User: A phenylalanine sits almost at the C terminus of the flagellar protein FlbD, flanked by glutamates. How does this antibody Fv meet it?

Target: MIEVTRLNGKGFMLNALHIEQIESFPDTTITLANGKKFVVKENEDQLQEKIISFYRKIQVISLNQGIEEFE

Starting design: VH: EVQLVESGAEVKKPGSSVKVSCKASGGSIRYLVISWVRQAPGQGLEWMGRISLFPKSTRYAQKFQGRVTITADESTSTAYMELSSLRSEDTAVYYCARLILRDGRAIMNYWGQGTTVTVSS VL: QSALTQPASVSGSLGQSVTISCTGTSSDIRDDFKASWYQQHPGKAPNLMIYDTKRRRGVSNRFSGSKSGNTASLTISGLQAEDEADYYCSSTTKNDRTVFGGGTKLTVL

Co-folded model of the target and the binder:
């Protein structure tokens, strides 16, 4: 589950496995696999970072995938 | 560790199209973000666009909107960049790069070797 | 016209320090300015060195990043011959696109 924010400021939870597509018009629109759409405050990069972090957390991708370490 | 291997050099005529491939090894392209960057001879780096398959997302630099098409094929673990209506100023090295996100910002941490595209009449 | 402005060239002598600046000059640059730095040797792909103010793991501690307002700086201390390369800063815009600075050629004298 990831937390996203509606344009009115209310947060809600989505199962990121159900997300098919993200795009901006200019607000970010999430399209689910069933065709349902949500408009959110997060920009595409914030949202994509949340989605990829979720995939790592549930081990759809390796724990190290998409990780670059800095000092 | 991801390696990105690009297709070979190409010579093209003005007005034609080129399609450069970028094969990811060491893992599936399904959850990667692949970015495309070009560099004309003696010039700087120029970002062209990027693709993600999951979630499906594609984004282009305004300069290339309408001429560039970026796609990916999960079954072959390969991303593609196609540039149409080629001109001599499109002569460049075309890089693919793996893009990761930190603080909602794009970082290109692994790069292909580059594909030289020469547009001449 | 670039959203990120870099000097075209800088030079320094072996063992000295140089600093390369990168200034966000467009309204498209995000308010919390963060830049990345890439090193490119002739004929090679760019190599990520720094995100914001932190070095990528494995990058020499001779390389450091800093920032003030809309200006990021790459400082290279103890200059060595192999530091002679082109250096690009990069940032993410408000509409989630990547921009590069024009690049800086470092010459080691």
């Amino acid at each position: 589950m990831i937390e996203v924010t509606r344009l009115n400021g209310k947060g809600f939870m989505l199962n990121a496995l159900h997300i098919e597509q993200i795009e901006s018009f200019p607000d970010t629109t999430i399209t689910l696999a069933n065709g349902k759409k949500f408009v959110v405050k997060e920009n595409e990069d914030q949202l994509q970072e949340k989605i990829i972090s979720f995939y790592r957390k549930i081990q759809v991708i390796s724990l190290n995938q998409g990780i670059e370490e800095f000092e | 560790e991801v390696q990105l291997v690009e297709s070979g050099a190409e010579v093209k005529k003005p007005g034609s199209s080129v399609k450069v491939s970028c094969k990811a090894s060491g893992g599936s392209i399904r959850y990667l973000v692949i970015s495309w960057v070009r560099q004309a001879p003696g010039q700087g780096l120029e970002w062209m666009g990027r693709i993600s398959l999951f979630p499906k997302s594609t984004r282009y630099a305004q300069k290339f909107q309408g001429r560039v098409t970026i796609t990916a094929d999960e079954s072959t673990s390969t991303a593609y960049m196609e540039l149409s209506s080629l001109r001599s100023e499109d002569t460049a090295v075309y890089y693919c790069a793996r893009l990761i996100l930190r603080d909602g910002r794009a970082i290109m941490n692994y790069w292909g070797q580059g594909t030289t595209v020469t547009v001449s009449s | 016209q670039s959203a990120l402005t870099q000097p075209a060239s800088v030079s320094g002598s072996l063992g000295q320090s140089v600093t390369i600046s990168c200034t966000g000059t467009s309204s498209d640059i995000r308010d919390d300015f963060k830049a990345s730095w890439y090193q490119q040797h002739p004929g090679k792909a760019p190599n990520l060195m720094i995100y914001d103010t932190k070095r990528r793991r494995g990058v020499s501690n001779r390389f450091s990043g800093s920032k003030s307002g809309n200006t990021a700086s790459l400082t290279i201390s103890g200059l060595q011959a192999e530091d002679e390369a082109d250096y690009y800063c990069s940032s993410t815009t408000k509409n989630d696109r990547t921009v590069f600075g024009g690049g800086t050629k470092l010459t080691v004298l």

Reply: That is target F70, which lies against heavy-chain CDR-H3 and light-chain residues in and around CDR-L2. Elsewhere, the antibody covers an acidic target helix and pairs with the strand at target E20 to I22. Numbering runs sequentially along each chain. All structures and binding effects here are computed, and none has been tested experimentally.

User: What does heavy-chain S57N+R59K do?

Reply: In CDR-H2, the serine touches target I22 and hydrogen-bonds to E44, while the arginine forms salt bridges with target E44 and D45. The pair is expected to enhance affinity and becomes the working design. Those contacts persist, and the asparagine adds a hydrogen bond to the target I22 backbone. That may secure the strand pairing, though neither substitution can be credited alone.

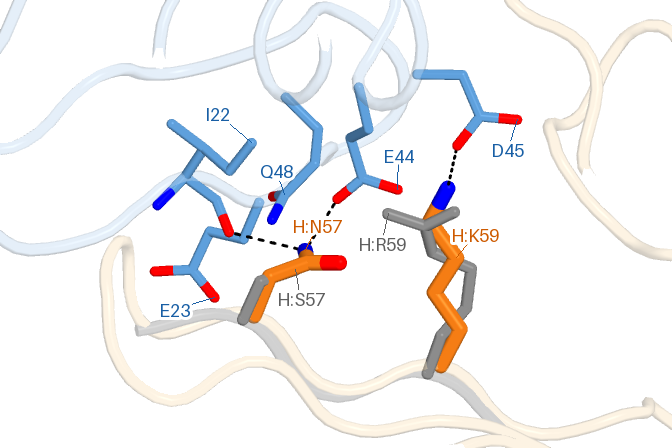
Heavy-chain S57N+R59K near target I22, E44 and D45, with old side chains gray, new ones orange and target residues blue. Only one of the repeated predictions is pictured each time, with dashes for its possible hydrogen bonds; the discussion ignores those that don't recur across predictions.

User: How about heavy-chain L101K?

Reply: This CDR-H3 leucine rests on target D45, Q48 and E49. Lysine ranks far lower, so leucine stays. The variant has no reliable modeled placement, but the position may need nonpolar packing despite its acidic surroundings.

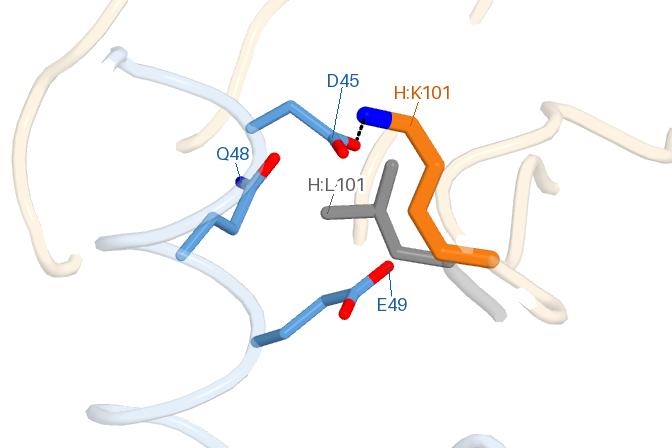
Heavy-chain L101K beside target D45, Q48 and E49.

User: And heavy-chain P55S?

Reply: The CDR-H2 proline nestles against target I22, Q48 and I51. Serine is predicted to impair binding severely and is dropped. Its contacts are too uncertain to describe; plausibly the proline ring both shapes the loop and fills the space between strand and helix.

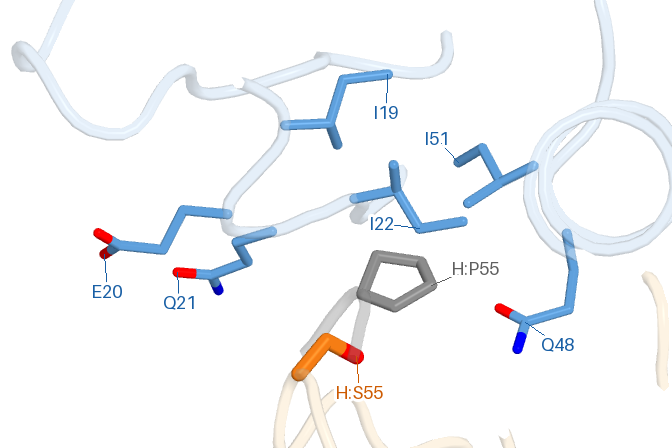
Heavy-chain P55S, laid onto the earlier design's pose, near target I22, Q48 and I51.

User: What happens with heavy-chain Y31A+F54M?

Reply: The CDR-H1 tyrosine covers target Y55, V60 and I61, while the CDR-H2 phenylalanine grazes target I52 and Y55. This step ranks lower and is set aside. Alanine reaches only target I61, and methionine takes up Y55 and V60. It may not make up for the missing tyrosine ring, but the two effects cannot be separated.

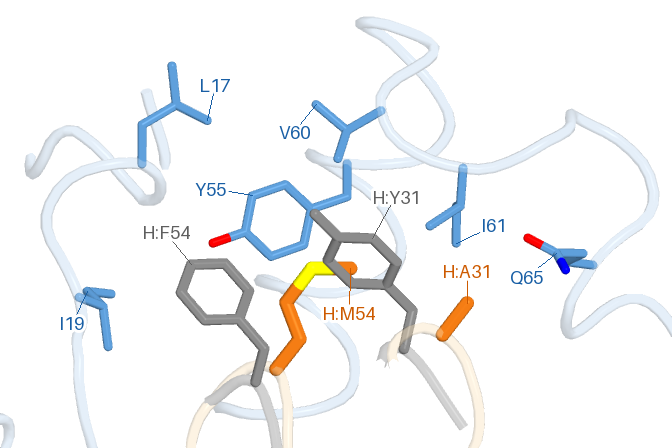
Heavy-chain Y31A+F54M by target Y55, V60 and I61.

User: What about heavy-chain G104N?

Reply: This CDR-H3 glycine hydrogen-bonds to target E49 through its backbone. Predicted affinity is about the same, and glycine stays. Asparagine keeps that bond and touches target Q46, while light-chain D96 loses a hydrogen bond to target N43, perhaps an even trade.

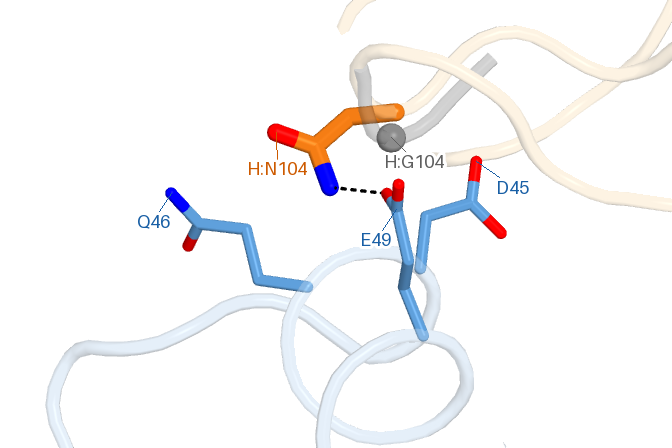
Heavy-chain G104N near target Q46 and E49.

User: How does heavy-chain L101F fare?

Reply: The leucine lies along the target helix at D45, Q48 and E49. Phenylalanine is predicted to improve binding and joins the working design. It meets the same residues, probably covering them more fully with its broad ring. Nearby, heavy-chain R50 gains a salt bridge to target E44, and light-chain R30 loses one to target D45.

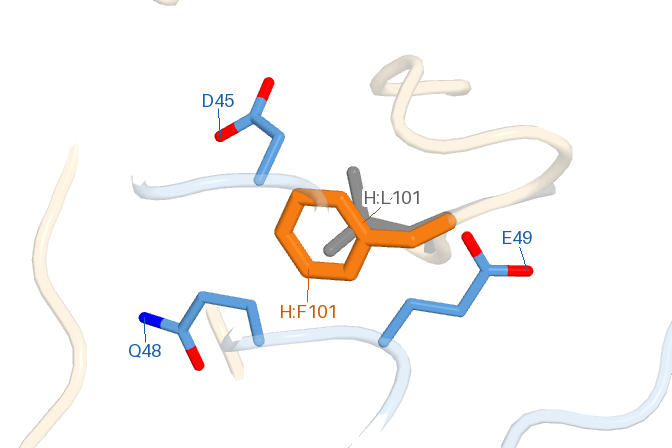
Heavy-chain L101F against target D45, Q48 and E49.

User: And light-chain D96S?

Reply: The CDR-L3 aspartate touches target N43 and hydrogen-bonds to the backbone of E44 and D45, close to their negative charges. Serine ranks higher and is carried forward. It preserves both backbone bonds, so the likely benefit is relief from charge repulsion.

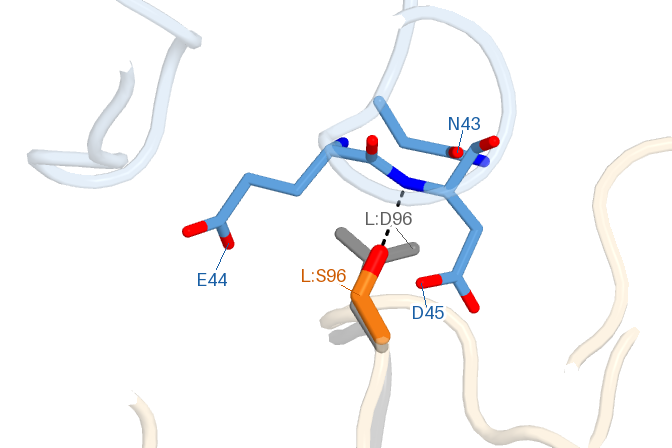
Light-chain D96S beside target N43, E44 and D45.

User: What does heavy-chain K56G do?

Reply: This CDR-H2 lysine pairs backbone to backbone with target E20 and I22 and leans on Q21. Glycine is expected to reduce affinity, so lysine remains. The backbone bonds survive, but packing against target Q21 disappears, and the added flexibility may loosen the loop.

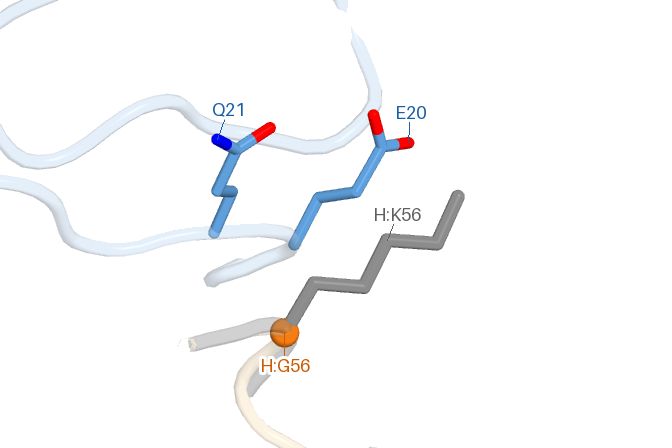
Heavy-chain K56G by target E20 and Q21.

User: What if leucine returns, with heavy-chain F101L?

Reply: The phenylalanine now contacts target I52 as well as D45, Q48 and E49. The reversal ranks lower, and the working design keeps the ring. Leucine holds the other contacts but falls short of target I52, supporting the idea that broader nonpolar coverage helps.

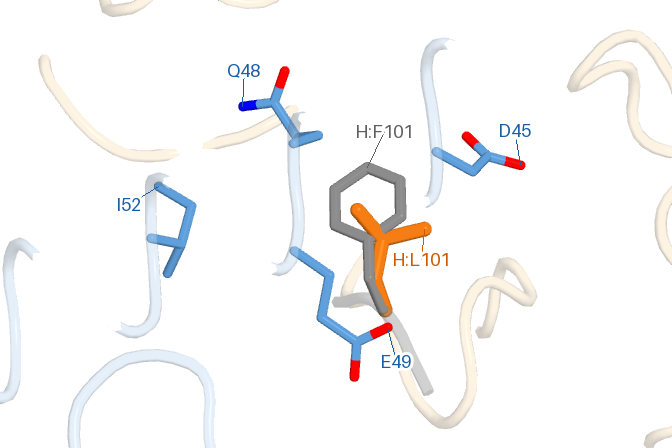
Heavy-chain F101L near target D45, Q48, E49 and I52.

User: How about heavy-chain P55L+Y110V?

Reply: The proline sits against target Q21, I22, Q48 and I51, and the CDR-H3 tyrosine only brushes target E68. Together the substitutions are expected to reduce affinity sharply, and neither is kept. Leucine touches target I22 and I51 and makes a backbone bond with I22, while valine has no stable contact. Heavy-chain K56 loses its backbone bonds to the target strand. Disturbed pairing is a likely cause, though the valine may contribute.

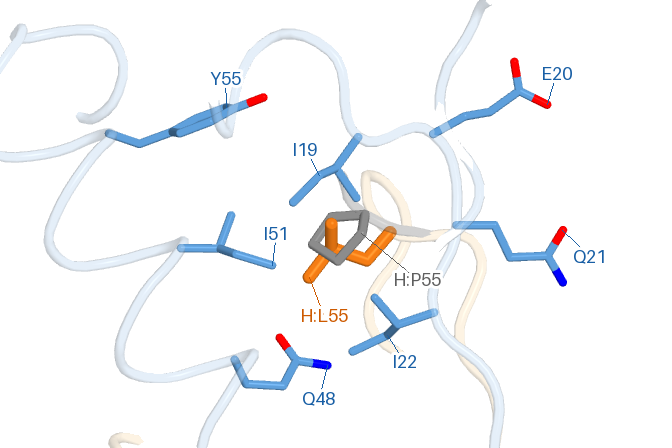
Heavy-chain P55L among target E20, I22, Q48 and I51.

User: And heavy-chain F101K + light-chain R56K?

Reply: The phenylalanine spans the target helix from D45 to I52. The CDR-L2 arginine lies against target F70 and forms a salt bridge with E68. This step ranks far lower and is discarded. Heavy-chain K101 bridges to target D45 and hydrogen-bonds to Q48, but gives up E49 and I52, and heavy-chain R50 loses its own bridge to target D45. Light-chain K56 keeps its packing without the salt bridge. The new charge pair apparently cannot repay these losses, and either substitution could be responsible.

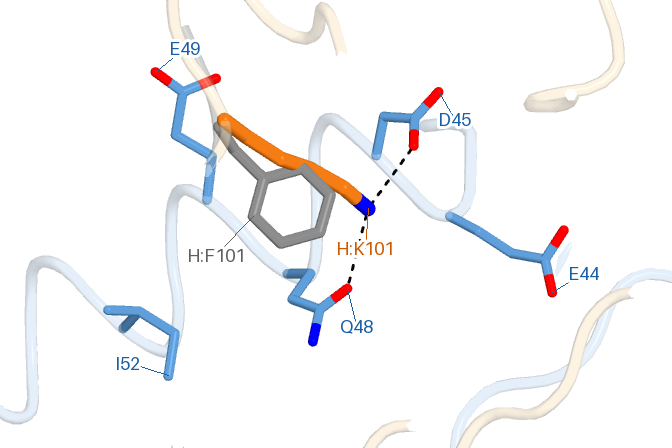
Heavy-chain F101K beside target D45, Q48, E49 and I52.

User: What happens with light-chain T92S?

Reply: This CDR-L3 threonine hardly reaches target D45. Serine is expected to enhance affinity and enters the working design. Its own contact is just as marginal, but light-chain K94 gains a backbone hydrogen bond to target N43. The benefit may be indirect, through how the loop settles.

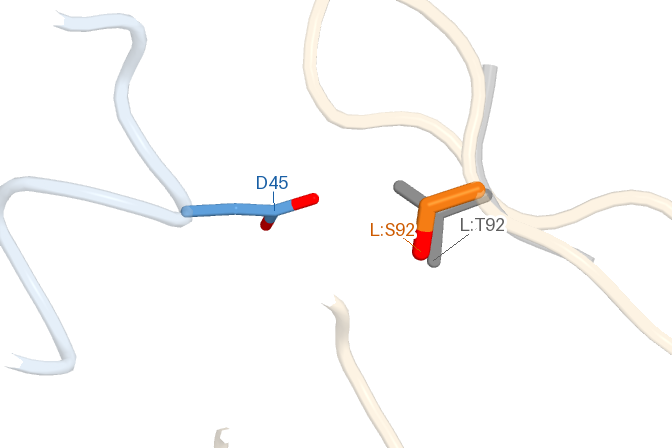
Light-chain T92S near target D45.

User: What about heavy-chain N109H?

Reply: The CDR-H3 asparagine hydrogen-bonds to target E68. The ranking is essentially unchanged, so asparagine stays. Histidine keeps the bond and adds packing against the same glutamate, suggesting that either polar side chain serves.

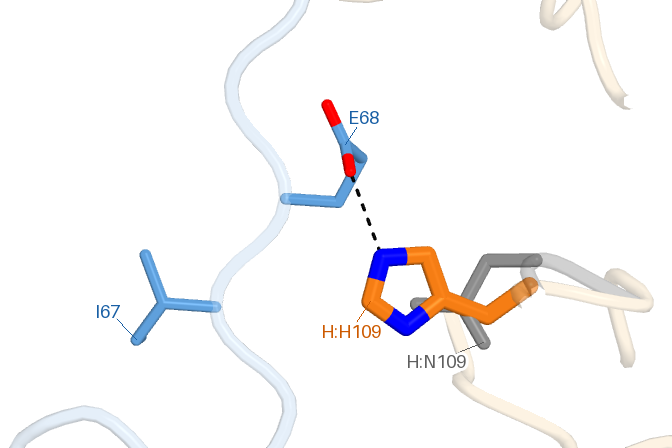
Heavy-chain N109H by target I67 and E68.

User: How does light-chain S96F fare?

Reply: The serine tucks against target E44 and D45 and hydrogen-bonds to their backbone. Phenylalanine is predicted to impair binding greatly and is not adopted. It touches target N43, E44 and D45 but cannot supply those bonds, and light-chain K94 loses its bond to target N43. The start of this helix seems to need a small polar partner.

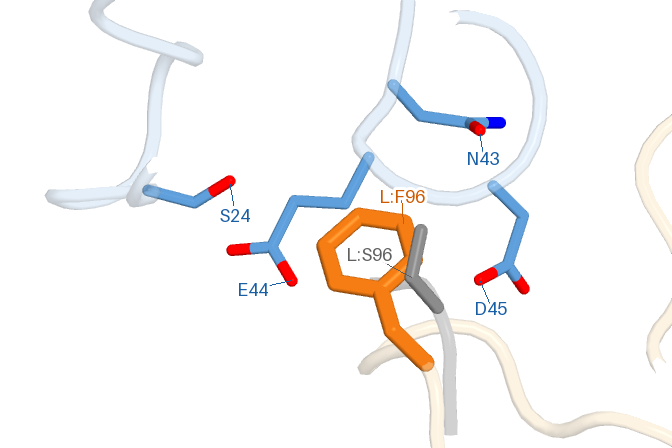
Light-chain S96F against target N43, E44 and D45.

User: And heavy-chain L32P?

Reply: This CDR-H1 leucine makes only glancing contact with target Q65. Proline ranks far lower, leaving the working design unchanged. It reaches target I52, but neighboring heavy-chain Y31 comes off target Y55, V60 and I61, with heavy-chain F54 partly taking its place. Proline's constrained backbone probably reshapes the loop.

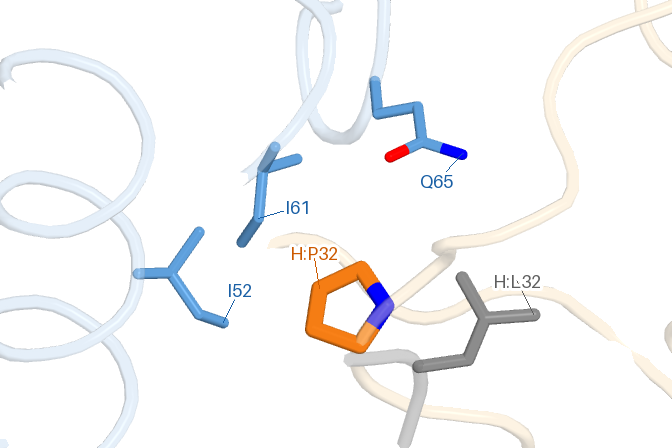
Heavy-chain L32P near target I52, I61 and Q65.

User: What does light-chain R57S do?

Reply: This CDR-L2 arginine meets target E69 through packing, a salt bridge and a bond between backbones. Predicted binding is much the same, and arginine is retained. Serine loses only the salt bridge, which therefore seems to contribute little.

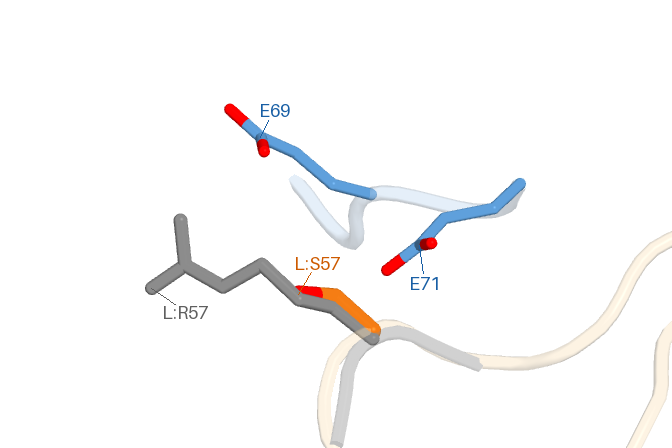
Light-chain R57S beside target E69 and E71.

User: How about heavy-chain G104Y?

Reply: The glycine still offers its backbone hydrogen bond to target E49. Tyrosine ranks about level with it and is not taken up. It keeps the bond and lies against target Q46 and E49, while heavy-chain R102 loses contact with target F70. As with asparagine, extra side-chain contact appears to bring no net gain.

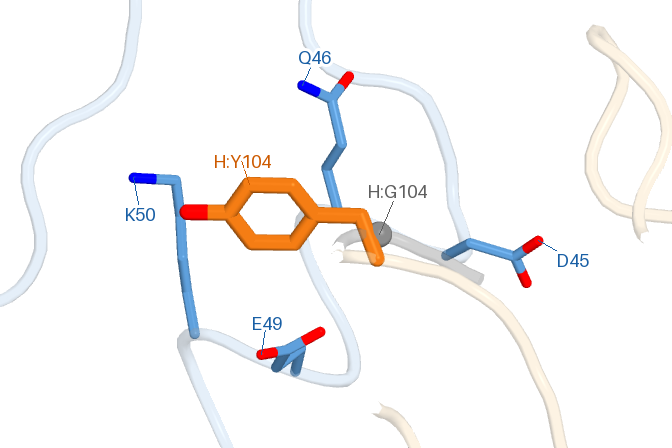
Heavy-chain G104Y by target Q46 and E49.

User: Which design ranks highest overall?

Reply: The working design, with heavy-chain S57N+R59K+L101F and light-chain T92S+D96S. It ranks far higher than the start, and its interface is predicted with confidence.

Its sequence: VH: EVQLVESGAEVKKPGSSVKVSCKASGGSIRYLVISWVRQAPGQGLEWMGRISLFPKNTKYAQKFQGRVTITADESTSTAYMELSSLRSEDTAVYYCARLIFRDGRAIMNYWGQGTTVTVSS VL: QSALTQPASVSGSLGQSVTISCTGTSSDIRDDFKASWYQQHPGKAPNLMIYDTKRRRGVSNRFSGSKSGNTASLTISGLQAEDEADYYCSSSTKNSRTVFGGGTKLTVL

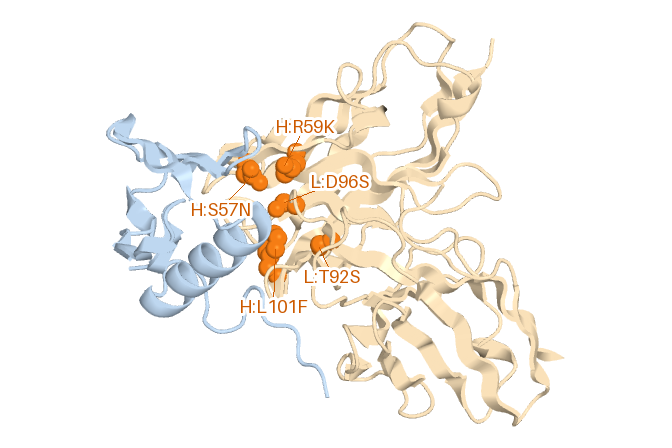
The whole final complex, with the target pale blue, the binder pale orange and side chains that differ from the start as orange spheres.

User: What does this target want from a binder?

Reply: Along the acidic helix, the predictions favor an aromatic ring at heavy-chain 101, a small, neutral hydrogen-bonding residue at light-chain 96, and serine at light-chain 92. Heavy-chain R50 and K59 supply the positive charges for target D45 and E44.

At the target strand, they favor proline at heavy-chain 55 and lysine over glycine at 56, with heavy-chain N57 supported only together with K59. Heavy-chain Y31 covers the hydrophobic patch around target V60. Light-chain L48, Y51, K54 and R56 and heavy-chain R102 surround target F70, though their individual contributions are not isolated. Heavy-chain 104 and 109 and light-chain 57 tolerate the substitutions tried, each of which preserves the position's hydrogen bond.

The predictions argue against lysine at heavy-chain 101 despite the nearby acids, against negative charge or a bulky ring at light-chain 96, and against changes likely to reshape the contact loops, such as removing proline at heavy-chain 55 or introducing it at heavy-chain 32.